The target was nucleoside 2-deoxyribosyltransferase from the Terrabacteria group.

Target sequence: MRLRTEMLRRRAATTRAHAVGRHRQPGQGSRRPAGGAVILRYFAGPLFSAAERDWNVALATALRAAGHEIFLPQEQEPGKDAAGIFATDVGGIDWADGLLAIMDGPDPDSGTSWEVGHAYGKKPILLVRTDIRWLRSSGDSGYNPMLTEAATLRLDLKAASMERVTDEVLAAIRRLEADGPTTGT

Starting minibinder sequence: MTDEEIRAARKMSYTVEELDDGDTRVTGRTADGREFTVRLPPDSSSLSDFFDRLDRDDEFVRRLLAEQ

Predicted starting complex, target first:
Amino acid sequence: MRLRTEMLRRRAATTRAHAVGRHRQPGQGSRRPAGGAVILRYFAGPLFSAAERDWNVALATALRAAGHEIFLPQEQEPGKDAAGIFATDVGGIDWADGLLAIMDGPDPDSGTSWEVGHAYGKKPILLVRTDIRWLRSSGDSGYNPMLTEAATLRLDLKAASMERVTDEVLAAIRRLEADGPTTGT
Amino acid sequence: MTDEEIRAARKMSYTVEELDDGDTRVTGRTADGREFTVRLPPDSSSLSDFFDRLDRDDEFVRRLLAEQ
């Protein structure tokens, strides 16, 4: 079902009335500023608590202020049932040029982890962990190997301020743009 | 390193870690299994400058992946 990607990229029309007008943002395509390739990013991460949702908004806002286009699921999902949420988020991933995923939590969120798997082998994956809790299953260098080894680049920024997180994510995005298919060496 | 090896090395994956003292440790791994580890100062431009140099300076890449 490729409906999401086509609708996200060129038409705002969703087949669900309550999904009106939110998926079109990533599908506008024309939002790519000059100055090199601007990566359209799907923002994957836990969004279950107010604190998580607010943190996600803060980072997405900072990235948008730097000129990046961000698909933020918590902006697109309200009013949708489970099938609608799934179609919307898969369409957002398919639209995006790269995936940004937040690995915070005692373990990385299962939905976020699935989205990383869906993007793997298709587009660059940037993982970010700011959670200071150790993951028992991860050994010395991180969390579940299915995630750490899927990353094109991963950031472990324990207790970092939003300013530092933003700066490091922006640096990582520039590196991933340089490493993209059109940049060959 | 050969020119072919330099070209392969530009397809690295990276791990970037904030260390307890504020420094940043960058570990890079090429597709052919070569690996480097460097420590950067804590200022916010260090990672960006490092990546810019990796992108533009073949001799830097060669030295970084050499036996150091």

All structures and changes in binding were predicted computationally, and none was confirmed by measurement.

## Round 1: position 39

Against the target, the binder with R to S at position 39 was predicted to perform far worse than the starting design, which remained the current lead. Binder R39, in strand 3, had made no stable contact with the target, yet the variant could not be placed reliably. The contacts did not explain the loss.

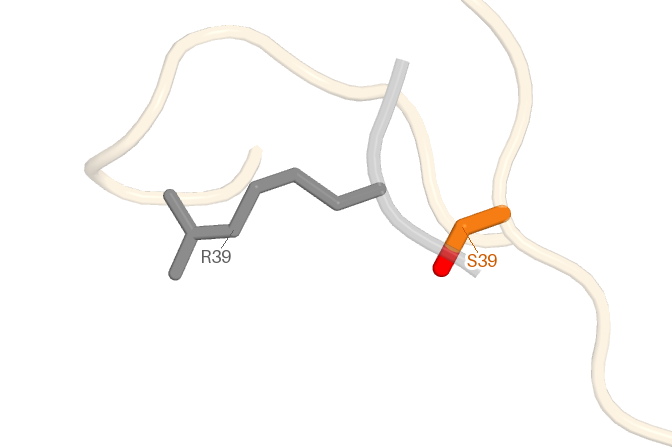
R to S at position 39, with the old side chain gray and the new one orange; target residues, blue in close-ups, are too distant to appear here. These views use one predicted model apiece and draw its polar contacts as dashes; only those that persist from model to model count as bonds in the text.

## Round 2: positions 17 and 19

This round examined E to H at position 17 with L to G at position 19, and the prediction was greatly reduced binding. In binder strand 1, E17 had rested against the like-charged target D156, while L19 had no persistent target contact. The variant had no dependable binding geometry. Glycine may have loosened the strand, although the two changes were not separated.

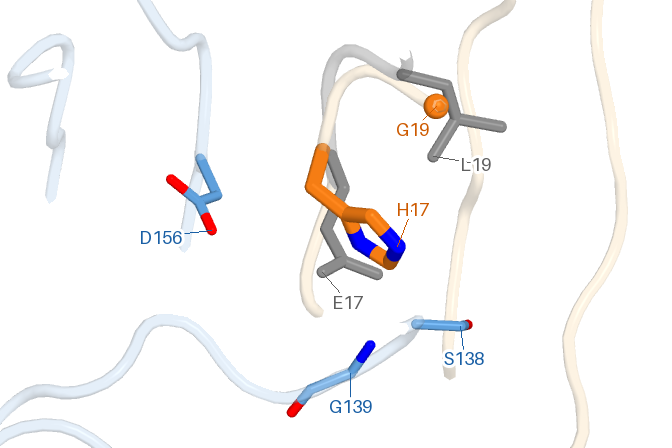
E to H at position 17 and L to G at position 19, with target S138, G139 and D156.

## Round 3: positions 44 and 53

With S to P at position 44 and R to A at position 53, predicted binding was sharply down from the current lead. Binder S44, in a loop, had lain against target D167, whereas binder R53, in helix 2, had no lasting target partner. No reliable complex emerged. Proline restricts the backbone and may have distorted the loop, but either change could have been responsible.

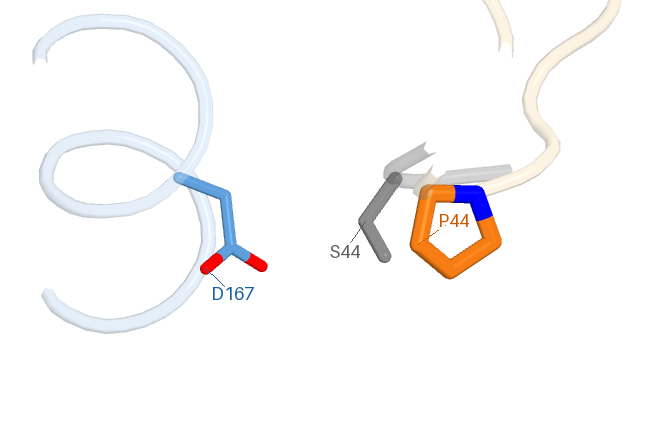
S to P at position 44 beside target D167, with the variant overlaid on the earlier design's pose.

## Round 4: positions 17 and 55

The form with E to D at position 17 and D to N at position 55 was predicted to perform worse than the current lead. Its placement on the target was uncertain. Aspartate at binder position 17 retained the negative charge that had sat near target D156. In helix 2, asparagine removed the charge behind the salt bridge from binder D55 to target R175. Either might have contributed.

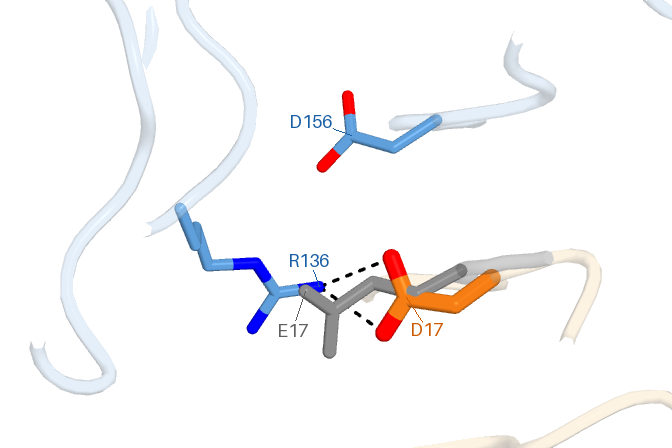
E to D at position 17, with target R136 and D156.

## Round 5: positions 7 and 47

For R to N at position 7 with L to K at position 47, the prediction was a large reduction in binding. Binder R7, in helix 1, had no regular target contact, but binder L47, in helix 2, had nestled against target E168 and A171. The variant could not be positioned with confidence. Burying a charged lysine there may have been costly despite the nearby glutamate, though that change was not tested alone.

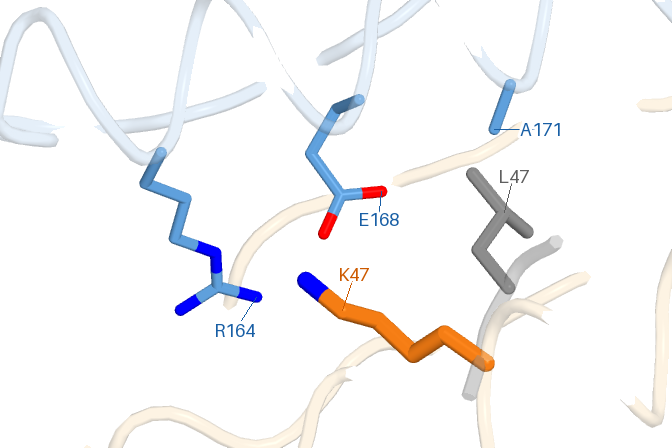
L to K at position 47, overlaid on the earlier design's pose, with target R164, E168 and A171.

## Round 6: positions 17 and 18

With E to H at position 17 and E to M at position 18, predicted binding rose greatly, and this variant became the current lead. Binder H17 formed a hydrogen bond to target D156, replacing a close approach of like charges. Binder M18 kept the backbone pairing with target D156 and the packing against target L157 and R164, and it also reached target A160. The former glutamate's salt bridge to target R164 and hydrogen bond to the target K158 backbone were lost, as was packing between binder T15 and target R154.

Relief of repulsion and broader nonpolar contact were both plausible causes. Because H17 had also appeared in round 2, that earlier loss more likely reflected the glycine.

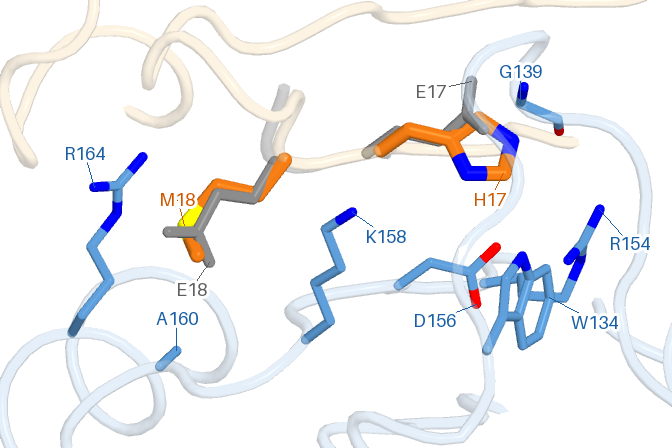
E to M at position 18 and E to H at position 17, with target W134, G139, R154, D156, K158, A160 and R164.

## Round 7: positions 6 and 15

The form with I to L at position 6 and T to Y at position 15 was predicted to outperform the current lead, and both changes were carried forward. Neither residue at binder position 6, in helix 1, engaged the target consistently. In strand 1, binder T15 had only grazed target R154. The larger tyrosine lay against target R154 and D156 and formed hydrogen bonds to D156 and the target S141 backbone, while binder H17 lost its bond to D156. These contacts suggested, without proving, that tyrosine supplied the gain.

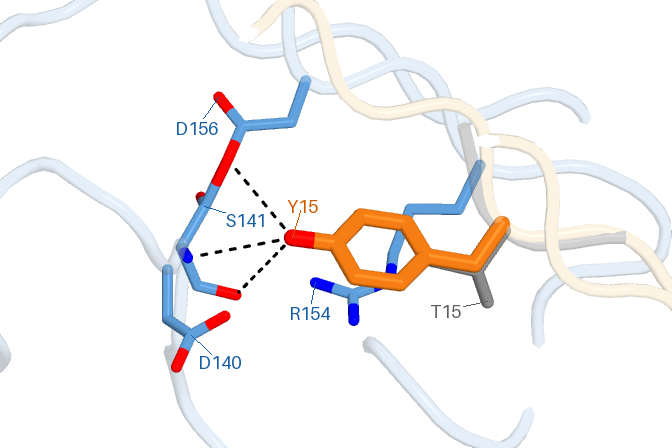
T to Y at position 15, with target D140, S141, R154 and D156.

## Round 8: positions 18 and 25

This round paired M to D at position 18 with R to A at position 25, and the prediction was reduced binding. Binder D18 kept the backbone pairing and gained a salt bridge to target R164, but gave up methionine's packing against target A160 and R164. In strand 2, alanine removed the salt bridge from binder R25 to target D140. Binder S44 also lost contact with target D167. The new charge pair apparently did not offset these losses.

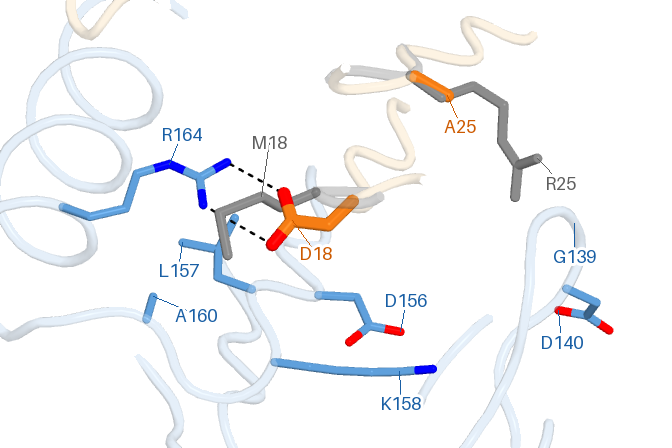
M to D at position 18 and R to A at position 25, with target G139, D140, D156, L157, K158, A160 and R164.

## Round 9: positions 14 and 54

With Y to I at position 14 and L to F at position 54, predicted binding was essentially flat, and neither change was kept. Like tyrosine, binder I14 paired with the backbone of target T152 and R154 and lay against target L153 and R175. In helix 2, binder F54 met target R175 more fully than leucine had. Binder R10 gained a backbone hydrogen bond to R175, and binder D55 settled against target R175 and A178. The added contacts brought no evident net benefit.

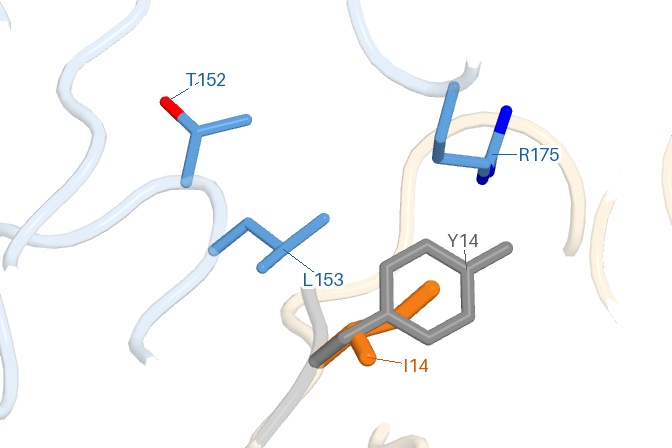
Y to I at position 14, with target T152, L153 and R175.

## Round 10: positions 15 and 51

The form with Y to H at position 15 and F to M at position 51 was predicted to perform far worse than the current lead. Binder H15 touched target D140 and formed hydrogen bonds to target R154 and D156, but lacked tyrosine's bond to target S141. In helix 2, binder F51 had spanned target L153, A171 and R175, whereas methionine reached only R175 and lost a backbone hydrogen bond to it. Replacing either large ring could have loosened the fit.

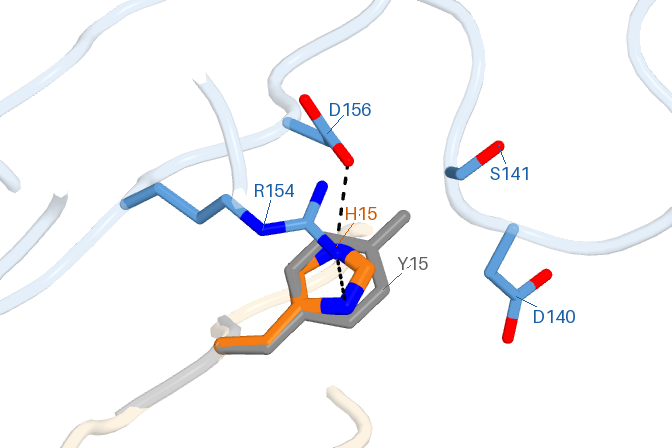
Y to H at position 15, with target D140, S141, R154 and D156.

## Round 11: position 24

For T to L at position 24, the prediction was enhanced binding, and the variant became the current lead. Binder T24, in strand 2, had formed a hydrogen bond to target R164, whereas leucine only brushed target R164 and E168. R164 instead bonded to the backbone of binder G22. Binder Y14 gained a hydrogen bond to target R175 and binder S48 met target A171, while binder S44 lost its hydrogen bond to target D167. The benefit may therefore have come from adjustments across the interface more than from leucine's own contacts.

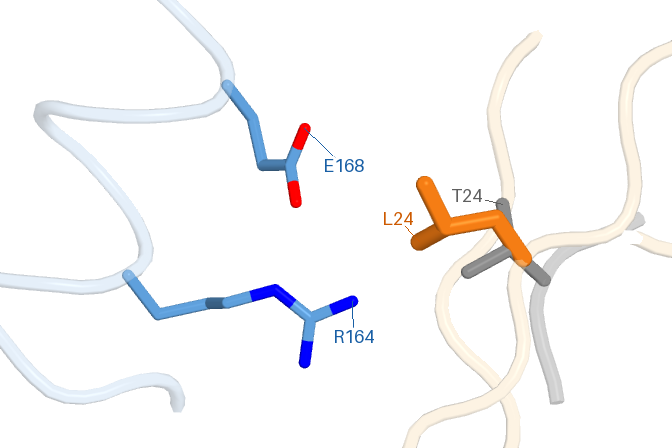
T to L at position 24, with target R164 and E168.

## Round 12: positions 13 and 25

With S to Q at position 13 and R to K at position 25, predicted binding was about level with the current lead, which was retained. Binder S13, in strand 1, had scarcely reached target A151 and T152, while the longer glutamine formed hydrogen bonds to the backbone of target E149 and A151. These may merely have replaced bonds to water. At this stage, neither arginine nor lysine at binder position 25 held a stable target contact.

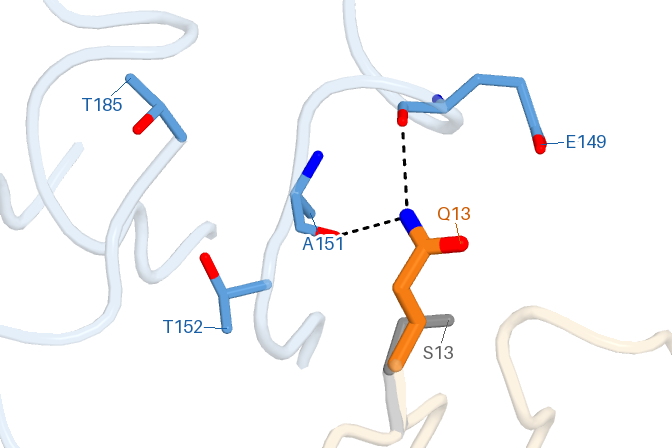
S to Q at position 13, with target E149, A151, T152 and T185.

## Round 13: positions 17 and 18

The form with H to D at position 17 and M to D at position 18 was predicted to fall far below the current lead. Binder H17 had rested on target D156, and binder M18 had covered target L157, A160 and R164. No trustworthy bound arrangement was found for the variant. Repulsion from D156 and lost nonpolar contact were likely explanations, consistent with rounds 4, 6 and 8.

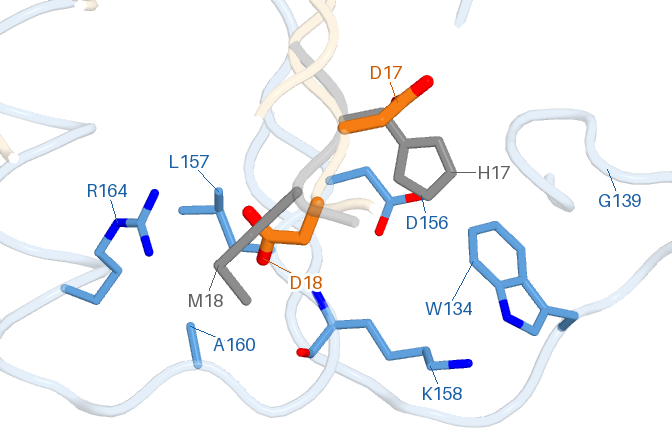
M to D at position 18 and H to D at position 17, overlaid on the earlier design's pose, with target W134, G139, D156, L157, K158, A160 and R164.

## Round 14: positions 44 and 54

This round examined S to T at position 44 with L to I at position 54; little effect on binding was predicted, and neither was kept. Binder T44 met target D167 more lightly than serine had, and binder I54, like leucine, only skimmed target R175. Binder Y14 lost its hydrogen bond to R175. These conservative changes appeared to be tolerated.

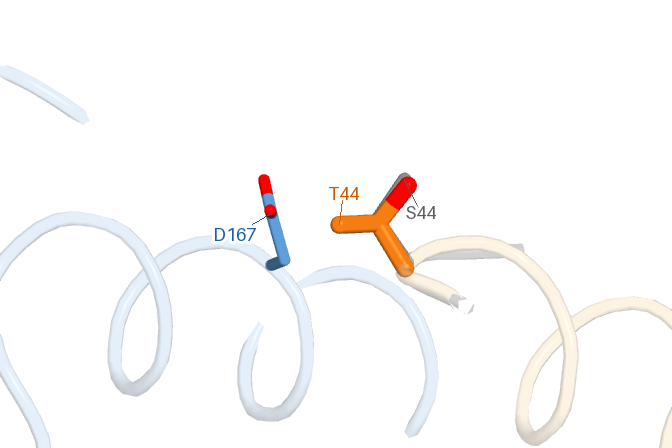
S to T at position 44, with target D167.

## Round 15: position 54

With L to M at position 54, predicted binding was roughly unchanged, and the current lead stood. Leucine's marginal contact with target R175 disappeared, as did the hydrogen bond from binder Y14 to that residue. Together with rounds 9 and 14, this suggested that neither that bond nor the choice among these nonpolar residues at position 54 mattered much.

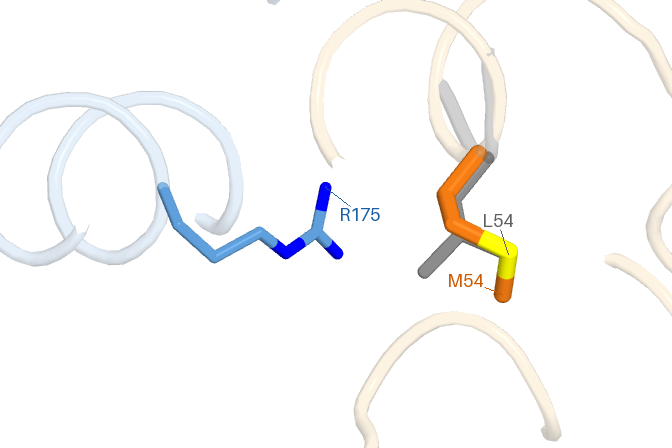
L to M at position 54, with target R175.

## Round 16: position 51

The form with F to N at position 51 was predicted to perform far worse than the current lead. Binder N51 still touched target R175 and formed a hydrogen bond to the target A171 backbone, but lost the ring's packing against target L153 and A171. Binder L54 gained contact with R175, while the Y14 hydrogen bond to it disappeared. Binder R29 lost its salt bridge to target E149, and binder L47 lost contact with target E168.

This isolated change suggested that phenylalanine anchored the binder on a largely nonpolar patch that a small polar residue could not fill. It also made methionine a plausible contributor to the loss in round 10.

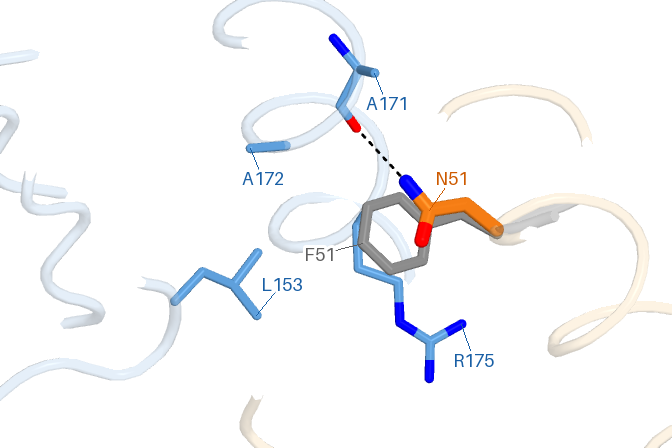
F to N at position 51, with target L153, A171, A172 and R175.

## Round 17: position 18

For M to R at position 18, the prediction was greatly reduced binding, and the change was not kept. Binder M18 had lain against target L157, A160 and R164, whereas the variant had no well-defined placement. Arginine would bring a positive charge onto a partly nonpolar surface beside target R164, which probably disfavored it.

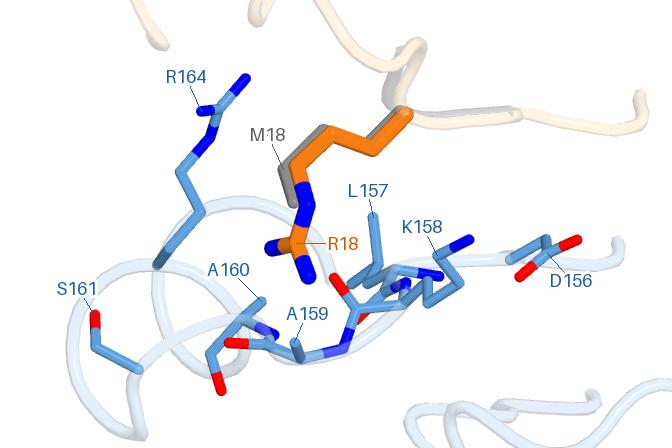
M to R at position 18, overlaid on the earlier design's pose, with target D156 through S161 and R164.

## Final design

The best design came from round 11. It carried I to L at position 6, T to Y at position 15, E to H at position 17, E to M at position 18 and T to L at position 24. Its interface was modelled with confidence, and it was predicted to bind far better than the starting design.

Final sequence: MTDEELRAARKMSYYVHMLDDGDLRVTGRTADGREFTVRLPPDSSSLSDFFDRLDRDDEFVRRLLAEQ

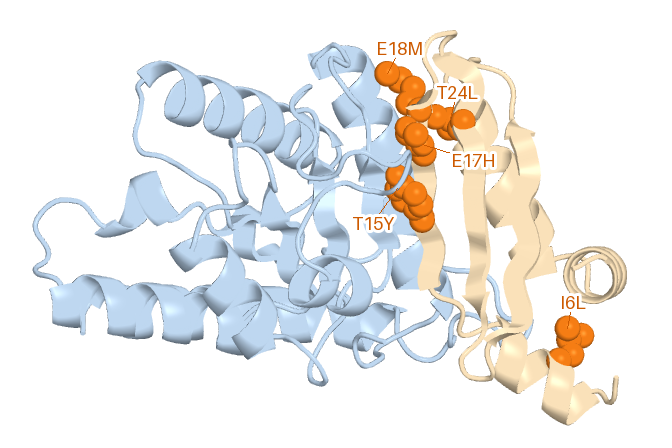
The whole final complex, with the target pale blue, the binder pale orange and side chains that differ from the start as orange spheres.

## What the predictions favored

The predictions favored a binder strand whose backbone, at positions 14, 16 and 18, paired with target T152, R154 and D156. Along it, they favored tyrosine at position 15 to cover target R154 and D156, histidine over an acidic residue at position 17, and nonpolar methionine at position 18 against target L157, A160 and R164. These preferences came mostly from paired changes. Leucine at binder position 24 improved predicted binding on its own, probably indirectly.

In binder helix 2, the clearest preference was for the aromatic F51, set between target L153, A171 and R175, with the nonpolar binder L47 alongside on target E168 and A171. Binder position 54 accepted several nonpolar residues, and added hydrogen bonds or salt bridges did not reliably help.

The predictions argued against acidic side chains beside target D156, charged residues at binder position 18 and loss of the ring at position 51. Glycine at position 19, proline at 44 and lysine at 47 were suspect, although none was tested alone. They also favored keeping binder R39, even though it had no stable contact with the target.